User: The target is a translation initiation factor from Bacteroidota, or possibly one domain of it: MVYSTDPDFDFSTPDEEVEELPPEAQPLRIRLDRKGRKGKEVTLVSGFVGPEGRLQELGKWLKGQCGTGGSVKEGEILLQGDHREKVLQLLLKNGYAKTRKQG

The starting binder is a nanobody of 121 residues: EVQLLESGGGLVQPGGSLRLSCAASGFDEDVAYQSWVRQAPGKGPEWVSGITVEIKFKYYADSVKGRFTISRDNSKNTLYLQMNSLRAEDTAVYYCARGFIDDGGDYFYYRGQGTLVTVSS

Where is the site?

Model: It spans the target's acidic N-terminal stretch through E24, a helix carrying R54, E57, L58 and W61, and a helix end and loop from L92 to A97. Numbering is sequential along each chain and follows no antibody scheme. None of these binders has been made or tested, so all structures and outcomes are predictions.

User: What does I to Y at position 55, in the binder's CDR2, do?

Model: The variant comes out behind in the prediction. Neither it nor the starting binder has a reliable pose, so contacts cannot explain why. The starting binder remains the parent sequence, the best so far on which each variant is built.

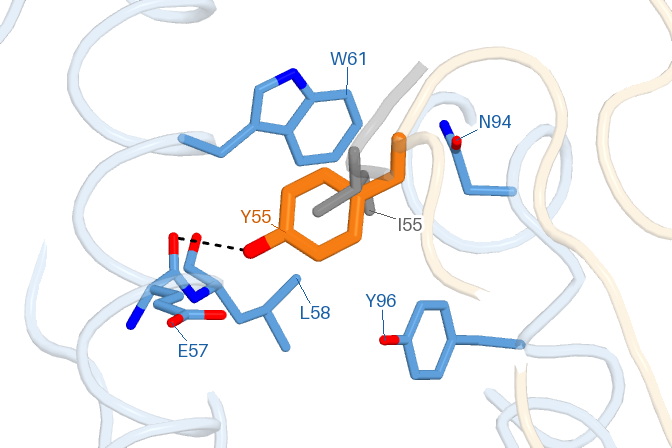
I to Y at position 55, with the old side chain gray, the new one orange and target E57, L58, W61, N94 and Y96 blue. These views use one predicted model apiece and draw its polar contacts as dashes; only those that persist from model to model count as bonds in the text.

User: What about A to G at position 32 in CDR1, with G to Y at position 105 in CDR3?

Model: This variant is more likely to bind, by the model. A defined pose appears, with G32 grazing target K93 and N94, and Y105 resting against target L92. The ring may supply useful hydrophobic surface, but neither mutation is tried alone. Both enter the parent sequence.

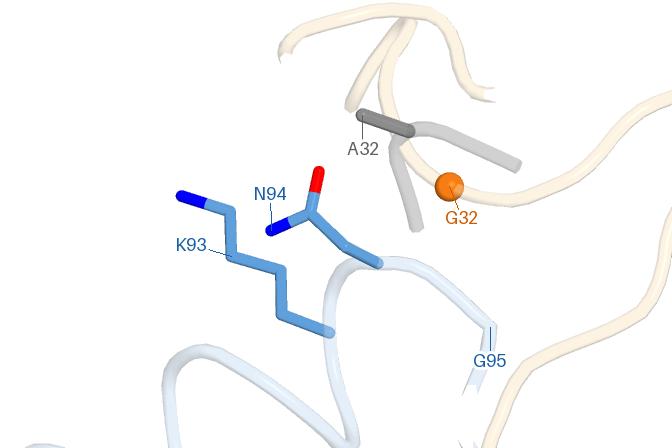
A to G at position 32, beside target K93, N94 and G95.

User: And T to S at position 52, in CDR2?

Model: It comes out ahead in the prediction and is kept. T52 lies against target P23, whereas S52 meets target N94 and hydrogen bonds to its backbone, perhaps because the hydroxyl fits better without a neighboring methyl. Binder Y59 trades target E20 and P22 for a hydrogen bond to Y96. Binder Y33 gains one to target E24, and framework W47 reaches target P22.

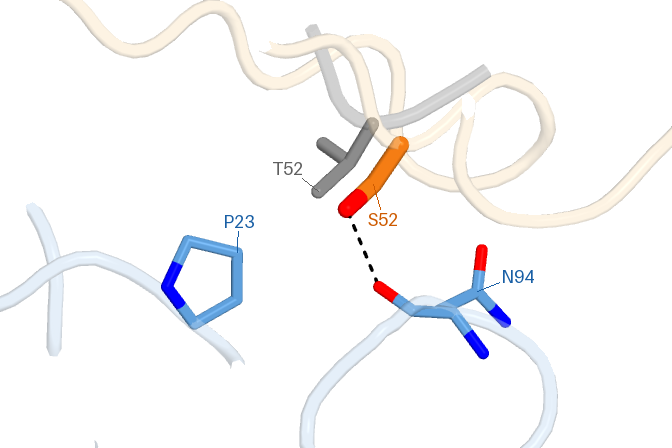
T to S at position 52, with target P23 and N94.

User: How does I to V at position 101, in CDR3, fare?

Model: The model makes it more likely to bind, so V101 joins the parent sequence. Both side chains touch target L92. The smaller one evidently suffices there, though the contacts do not explain the gain.

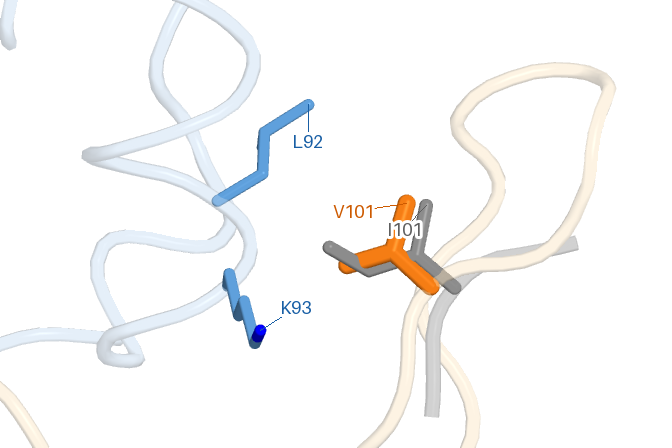
I to V at position 101, near target L92 and K93.

User: What happens with I to L at position 55 and K to G at position 56, both in CDR2?

Model: The pair falls far behind in the prediction. I55 touches target L58, W61 and N94, with a backbone hydrogen bond to N94, while L55 keeps only W61. Position 56 has no lasting contact either way. Binder S52 loses target N94 and binder Y33 loses its bond to target E24, although binder E29 gains a salt bridge to target K93.

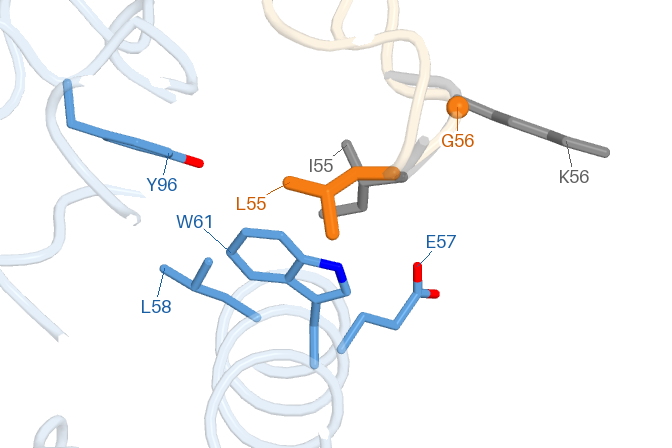
I to L at position 55 and K to G at position 56 near target E57, L58, W61 and Y96, with the old binder overlaid on the new pose.

User: And K to E at position 58, in CDR2?

Model: The prediction is about level, and the parent sequence keeps K58. Either residue bonds to target R54 through its own backbone, which may be why this pose tolerates the charge reversal. Binder I55 loses its backbone bond to target N94.

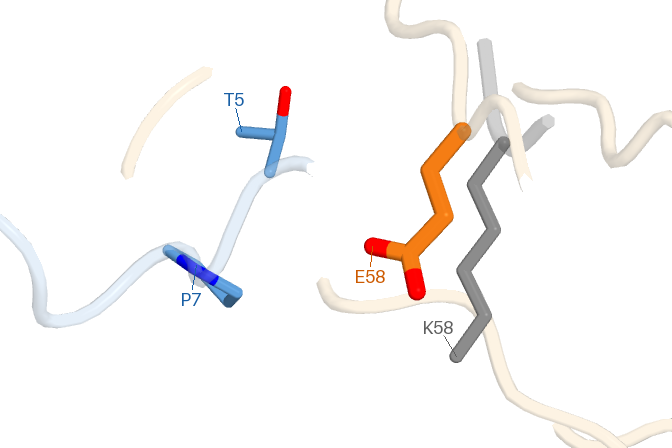
K to E at position 58, with target T5 and P7.

User: What about V to T at position 31 in CDR1, plus I to L at position 55?

Model: By the model, this variant is less likely to bind. Position 31 makes no stable contact before or after. L55 still touches target L58, W61 and N94 but lacks the backbone bond. The pose shifts, taking binder Y33 and S52 off the surface of target N94 and breaking Y33's bond to target E24. Those losses may outweigh binder V101's new contact with target K93.

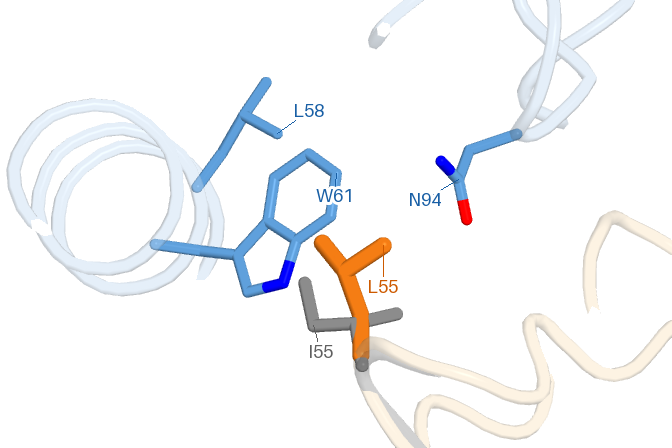
I to L at position 55 near target L58, W61 and N94, with the old binder overlaid on the new pose.

User: How about V to L at position 101 with Y to G at position 105?

Model: It comes out behind in the prediction. L101 still meets target L92, but the pose moves. Glycine gives up Y105's hydrogen bonds to target E85 and Q89 and its contact with those residues, L88 and L92. Losing the ring is the likelier cause, though it is not isolated.

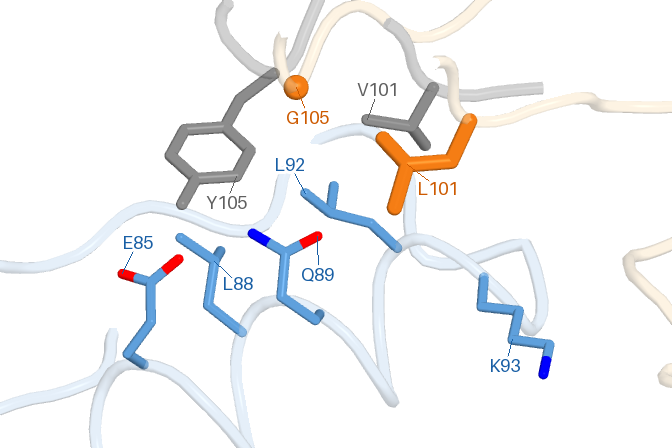
V to L at position 101 and Y to G at position 105, with target E85, L88, Q89 and L92.

User: What of Y to L at position 33 in CDR1, with S to I at position 52?

Model: Binding is far less likely, by the model. L33 keeps target P23 and G95 but loses N94 and the hydrogen bond to E24. I52 touches target P23, N94 and Y96 without serine's bond to the N94 backbone. The pose shifts, and binder I55 also loses its bond to N94. Removing both hydroxyls plausibly costs more than the new hydrophobic contact returns.

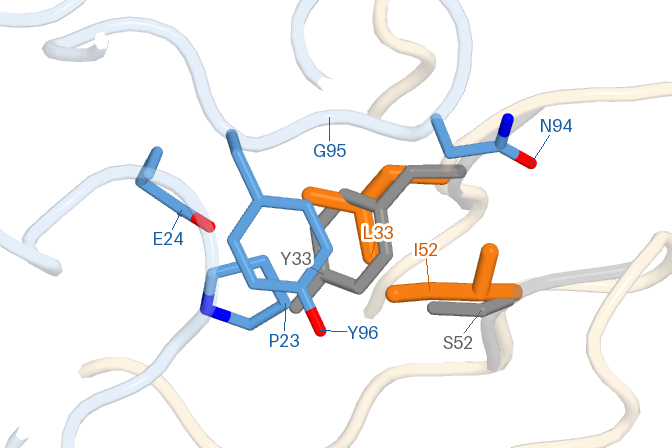
Y to L at position 33 and S to I at position 52 near target P23, E24 and N94, with the old binder overlaid on the new pose.

User: What does I to L at position 55 do alone?

Model: It lands far behind in the prediction. L55 retains target W61 and N94 but loses L58 and the backbone bond, and binder S52 no longer nestles against N94. Leucine and isoleucine are equal in size, so the position of the branch appears to matter.

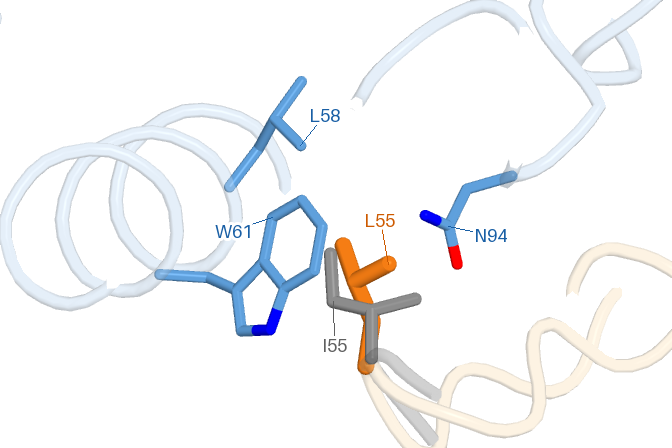
I to L at position 55, beside target L58, W61 and N94.

User: And V to T at position 31, with Y to P at position 107 in CDR3?

Model: This variant comes out ahead in the prediction and becomes the parent sequence. Where V31 has no regular partner, the T31 hydroxyl bonds to target K93. P107 sits against target A97, as tyrosine does. In a shifted pose, binder E29 forms a salt bridge with K93, binder W47 and I51 reach target E24 and F11 respectively, and binder V101 leaves target L92. The polar contacts around K93 may help, but neither mutation can take sole credit.

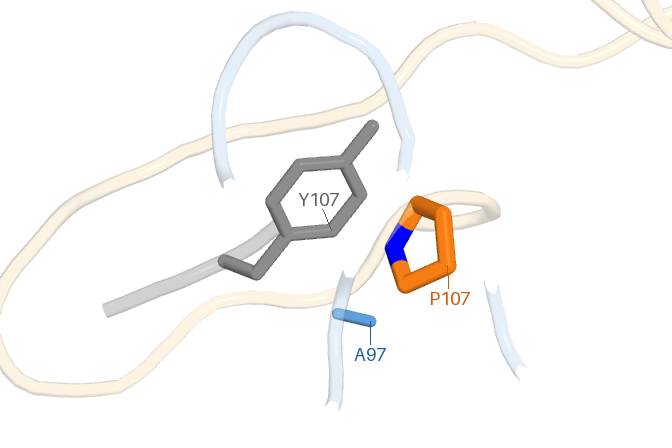
Y to P at position 107 near target A97, with the old binder overlaid on the new pose.

User: What about I to L at position 55 with K to T at position 58?

Model: The model rates it much less likely to bind. In the current parent sequence, K58 forms a salt bridge with target D6, touches D8, F11 and T13, and makes backbone bonds to S12 and R54. T58 keeps only the R54 bond. L55 retains isoleucine's partners, but binder I51, E54 and K56 lose links to target F11, W61 and D10 respectively. Lysine seems suited to the acidic stretch in this pose, though leucine could account for the drop.

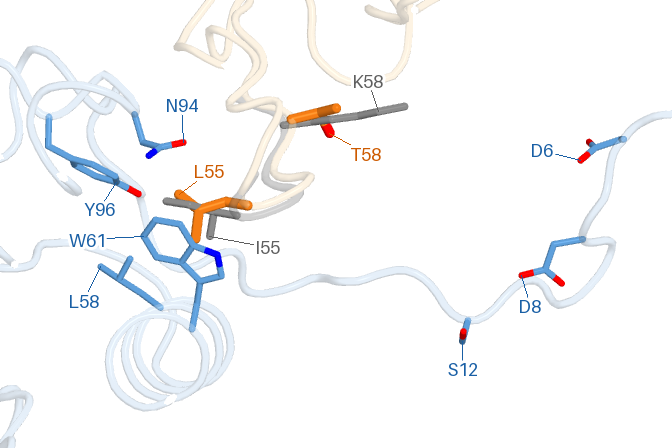
K to T at position 58 and I to L at position 55, with target D6, D8, S12, L58, W61 and N94.

User: How does Y to E at position 59, in CDR2, fare?

Model: It comes out far behind in the prediction. Y59 lies against target P23 and Y96 and hydrogen bonds to Y96, while the variant has no dependable pose. Glutamate removes the ring and brings negative charge near an acidic region, and either could hurt.

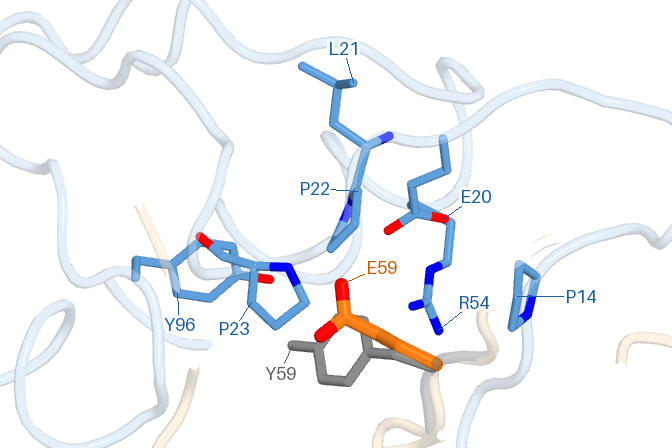
Y to E at position 59 near target E20, P23 and Y96, with the variant overlaid on the earlier pose.

User: And I to L at position 55 alone, on this parent sequence?

Model: It is again far less likely to bind, by the model. L55 keeps target L58, W61 and N94, so its own partners do not explain the result. However, binder I51 loses target F11, binder S52 loses its close fit against target N94, and binder E54 loses its backbone bond to target W61. The altered branching may unsettle the surrounding loop.

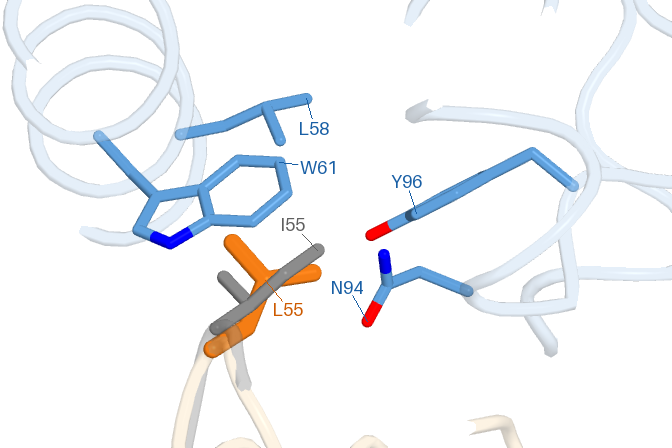
I to L at position 55, among target L58, W61, N94 and Y96.

User: What does F to S at position 57, in CDR2, do?

Model: The prediction puts it far behind. F57 lies against target S12, R54, E57 and L58, spanning the N-terminal stretch and the helix. Serine offers only a hydrogen bond to target E57. The pose shifts, binder I51 leaves target F11, and binder S52 swaps its hold on target N94 for a different hydrogen bond there. New contacts from binder Y33 to target E24 and binder Y59 to target R54 apparently cannot replace the ring.

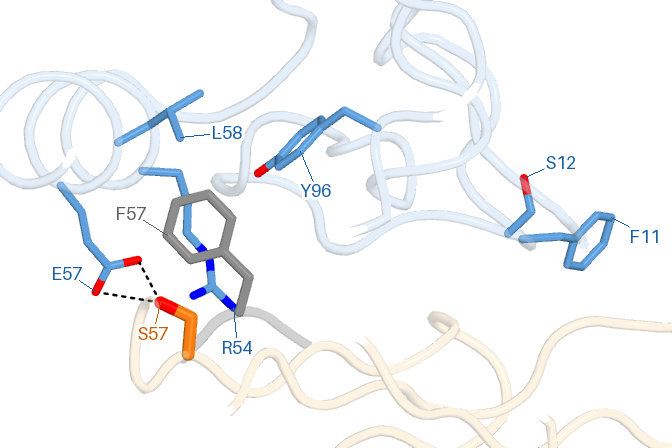
F to S at position 57, with target S12, R54, E57 and L58.

User: What about I to L at position 55, with G to L at position 99 in CDR3?

Model: This pair is less likely to bind, by the model. L55 loses target L58, while L99 only brushes target L92 and G95, where glycine makes no lasting contact. Binder V101 regains L92, but binder E29 and T31 lose their bonds to target K93, and binder E54 its bond to target W61. The added bulk seems a poor exchange for those bonds.

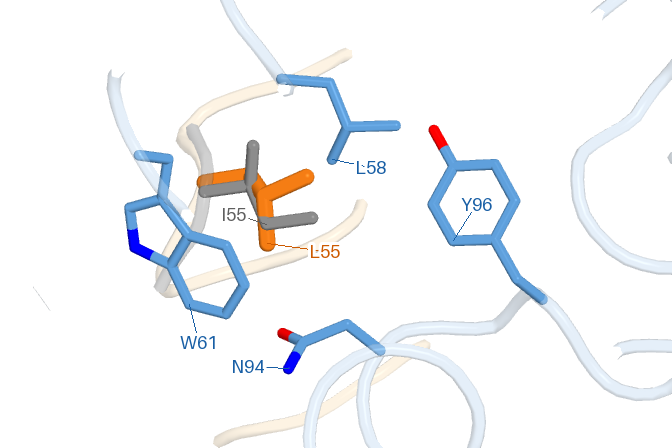
I to L at position 55, near target L58, W61, N94 and Y96.

User: And I to V at position 55 with Y to N at position 59?

Model: It trails far behind in the prediction. The variant cannot be placed reliably, so there are no new contacts to compare. Both mutations shrink side chains that lie against the target, I55 on L58, W61 and N94, and Y59 on P23 and Y96, which may leave too little contact surface.

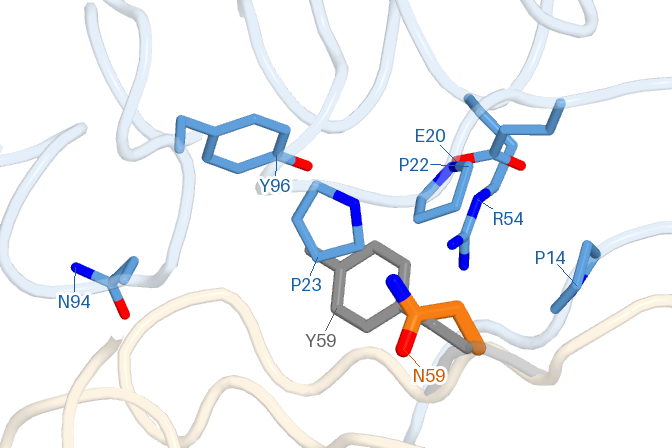
Y to N at position 59 near target P23, R54 and Y96, with the variant overlaid on the earlier pose.

User: How about E to W at position 29 in CDR1, with K to N at position 56?

Model: By the model, binding is less likely. E29 forms a salt bridge with target K93. K56 forms one with target D10, touches F11 and pairs with the S12 backbone. Neither replacement holds a contact. As the pose shifts, binder T31 touches K93 without bonding, binder Y33 loses its backbone bond to K93, and binder I51 leaves F11. The lost charge pairs probably matter, in unknown shares.

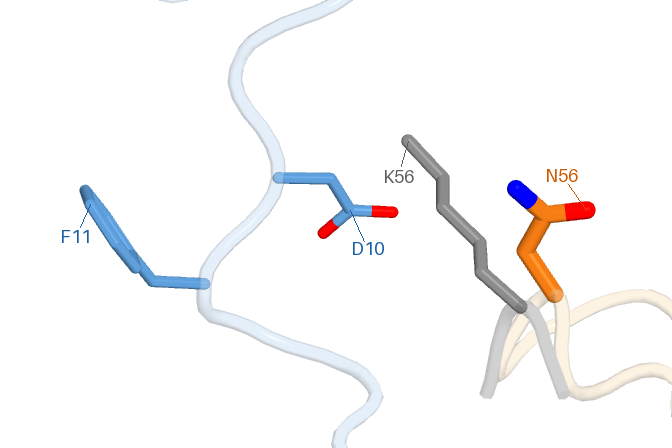
K to N at position 56, beside target D10 and F11.

User: What happens with F to V at position 57 and K to H at position 58?

Model: The variant comes out far behind in the prediction, with no trustworthy pose. Valine probably cannot span target S12 and the helix as F57 does, and mostly neutral histidine is a poor substitute for K58 opposite target D6. The two effects cannot be separated.

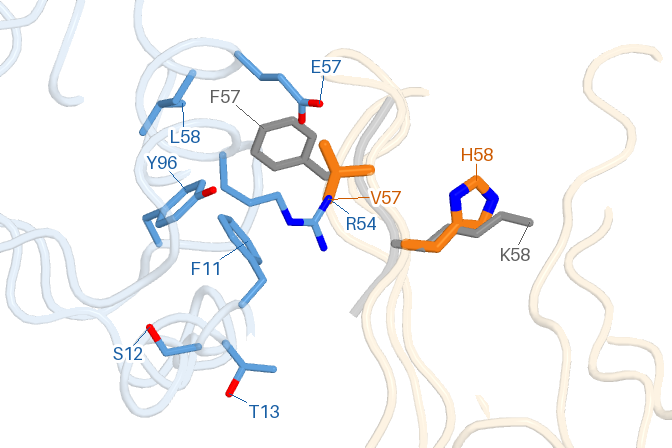
K to H at position 58 and F to V at position 57, with target F11, S12, T13, R54, E57 and L58.

User: Which design is best overall, and what does this target want?

Model: The best is the parent sequence carrying T31, G32, S52, V101, Y105 and P107: EVQLLESGGGLVQPGGSLRLSCAASGFDEDTGYQSWVRQAPGKGPEWVSGISVEIKFKYYADSVKGRFTISRDNSKNTLYLQMNSLRAEDTAVYYCARGFVDDGYDPFYYRGQGTLVTVSS

By the model, it is far more likely to bind than the starting binder, with moderate confidence in the interface.

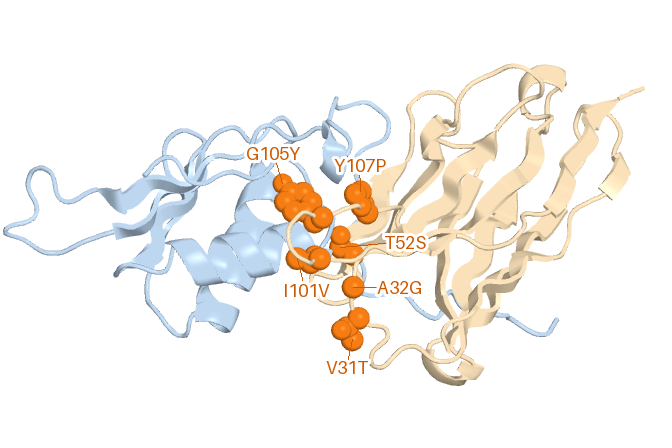
The whole final complex, with the target pale blue, the binder pale orange and side chains that differ from the start as orange spheres.

The predictions favor an interface carried by CDR2, where single mutations give the clearest evidence. They favor a small hydroxyl at binder position 52 for the target's N94 backbone, isoleucine at 55 against target L58, W61 and N94, phenylalanine at 57 between target S12 and the helix, and tyrosine at 59 against target P23 and Y96.

Support for the surrounding positions comes from paired mutations and is less certain. The favored design offers target K93 an acidic E29 and a polar T31, and meets target D10 and D6 with K56 and K58, although the charge at 58 makes little difference in an earlier pose. It also places binder Y33 against target P23, N94 and G95, binder Y105 against target L92 and A97, and binder P107 against A97.

The predictions argue against replacing the aromatic rings at binder positions 57 and 59, removing the hydroxyls at 33 and 52 together, or removing the charges at 29 and 56 together. They also argue against treating leucine as interchangeable with isoleucine at 55, since every variant carrying it comes out behind.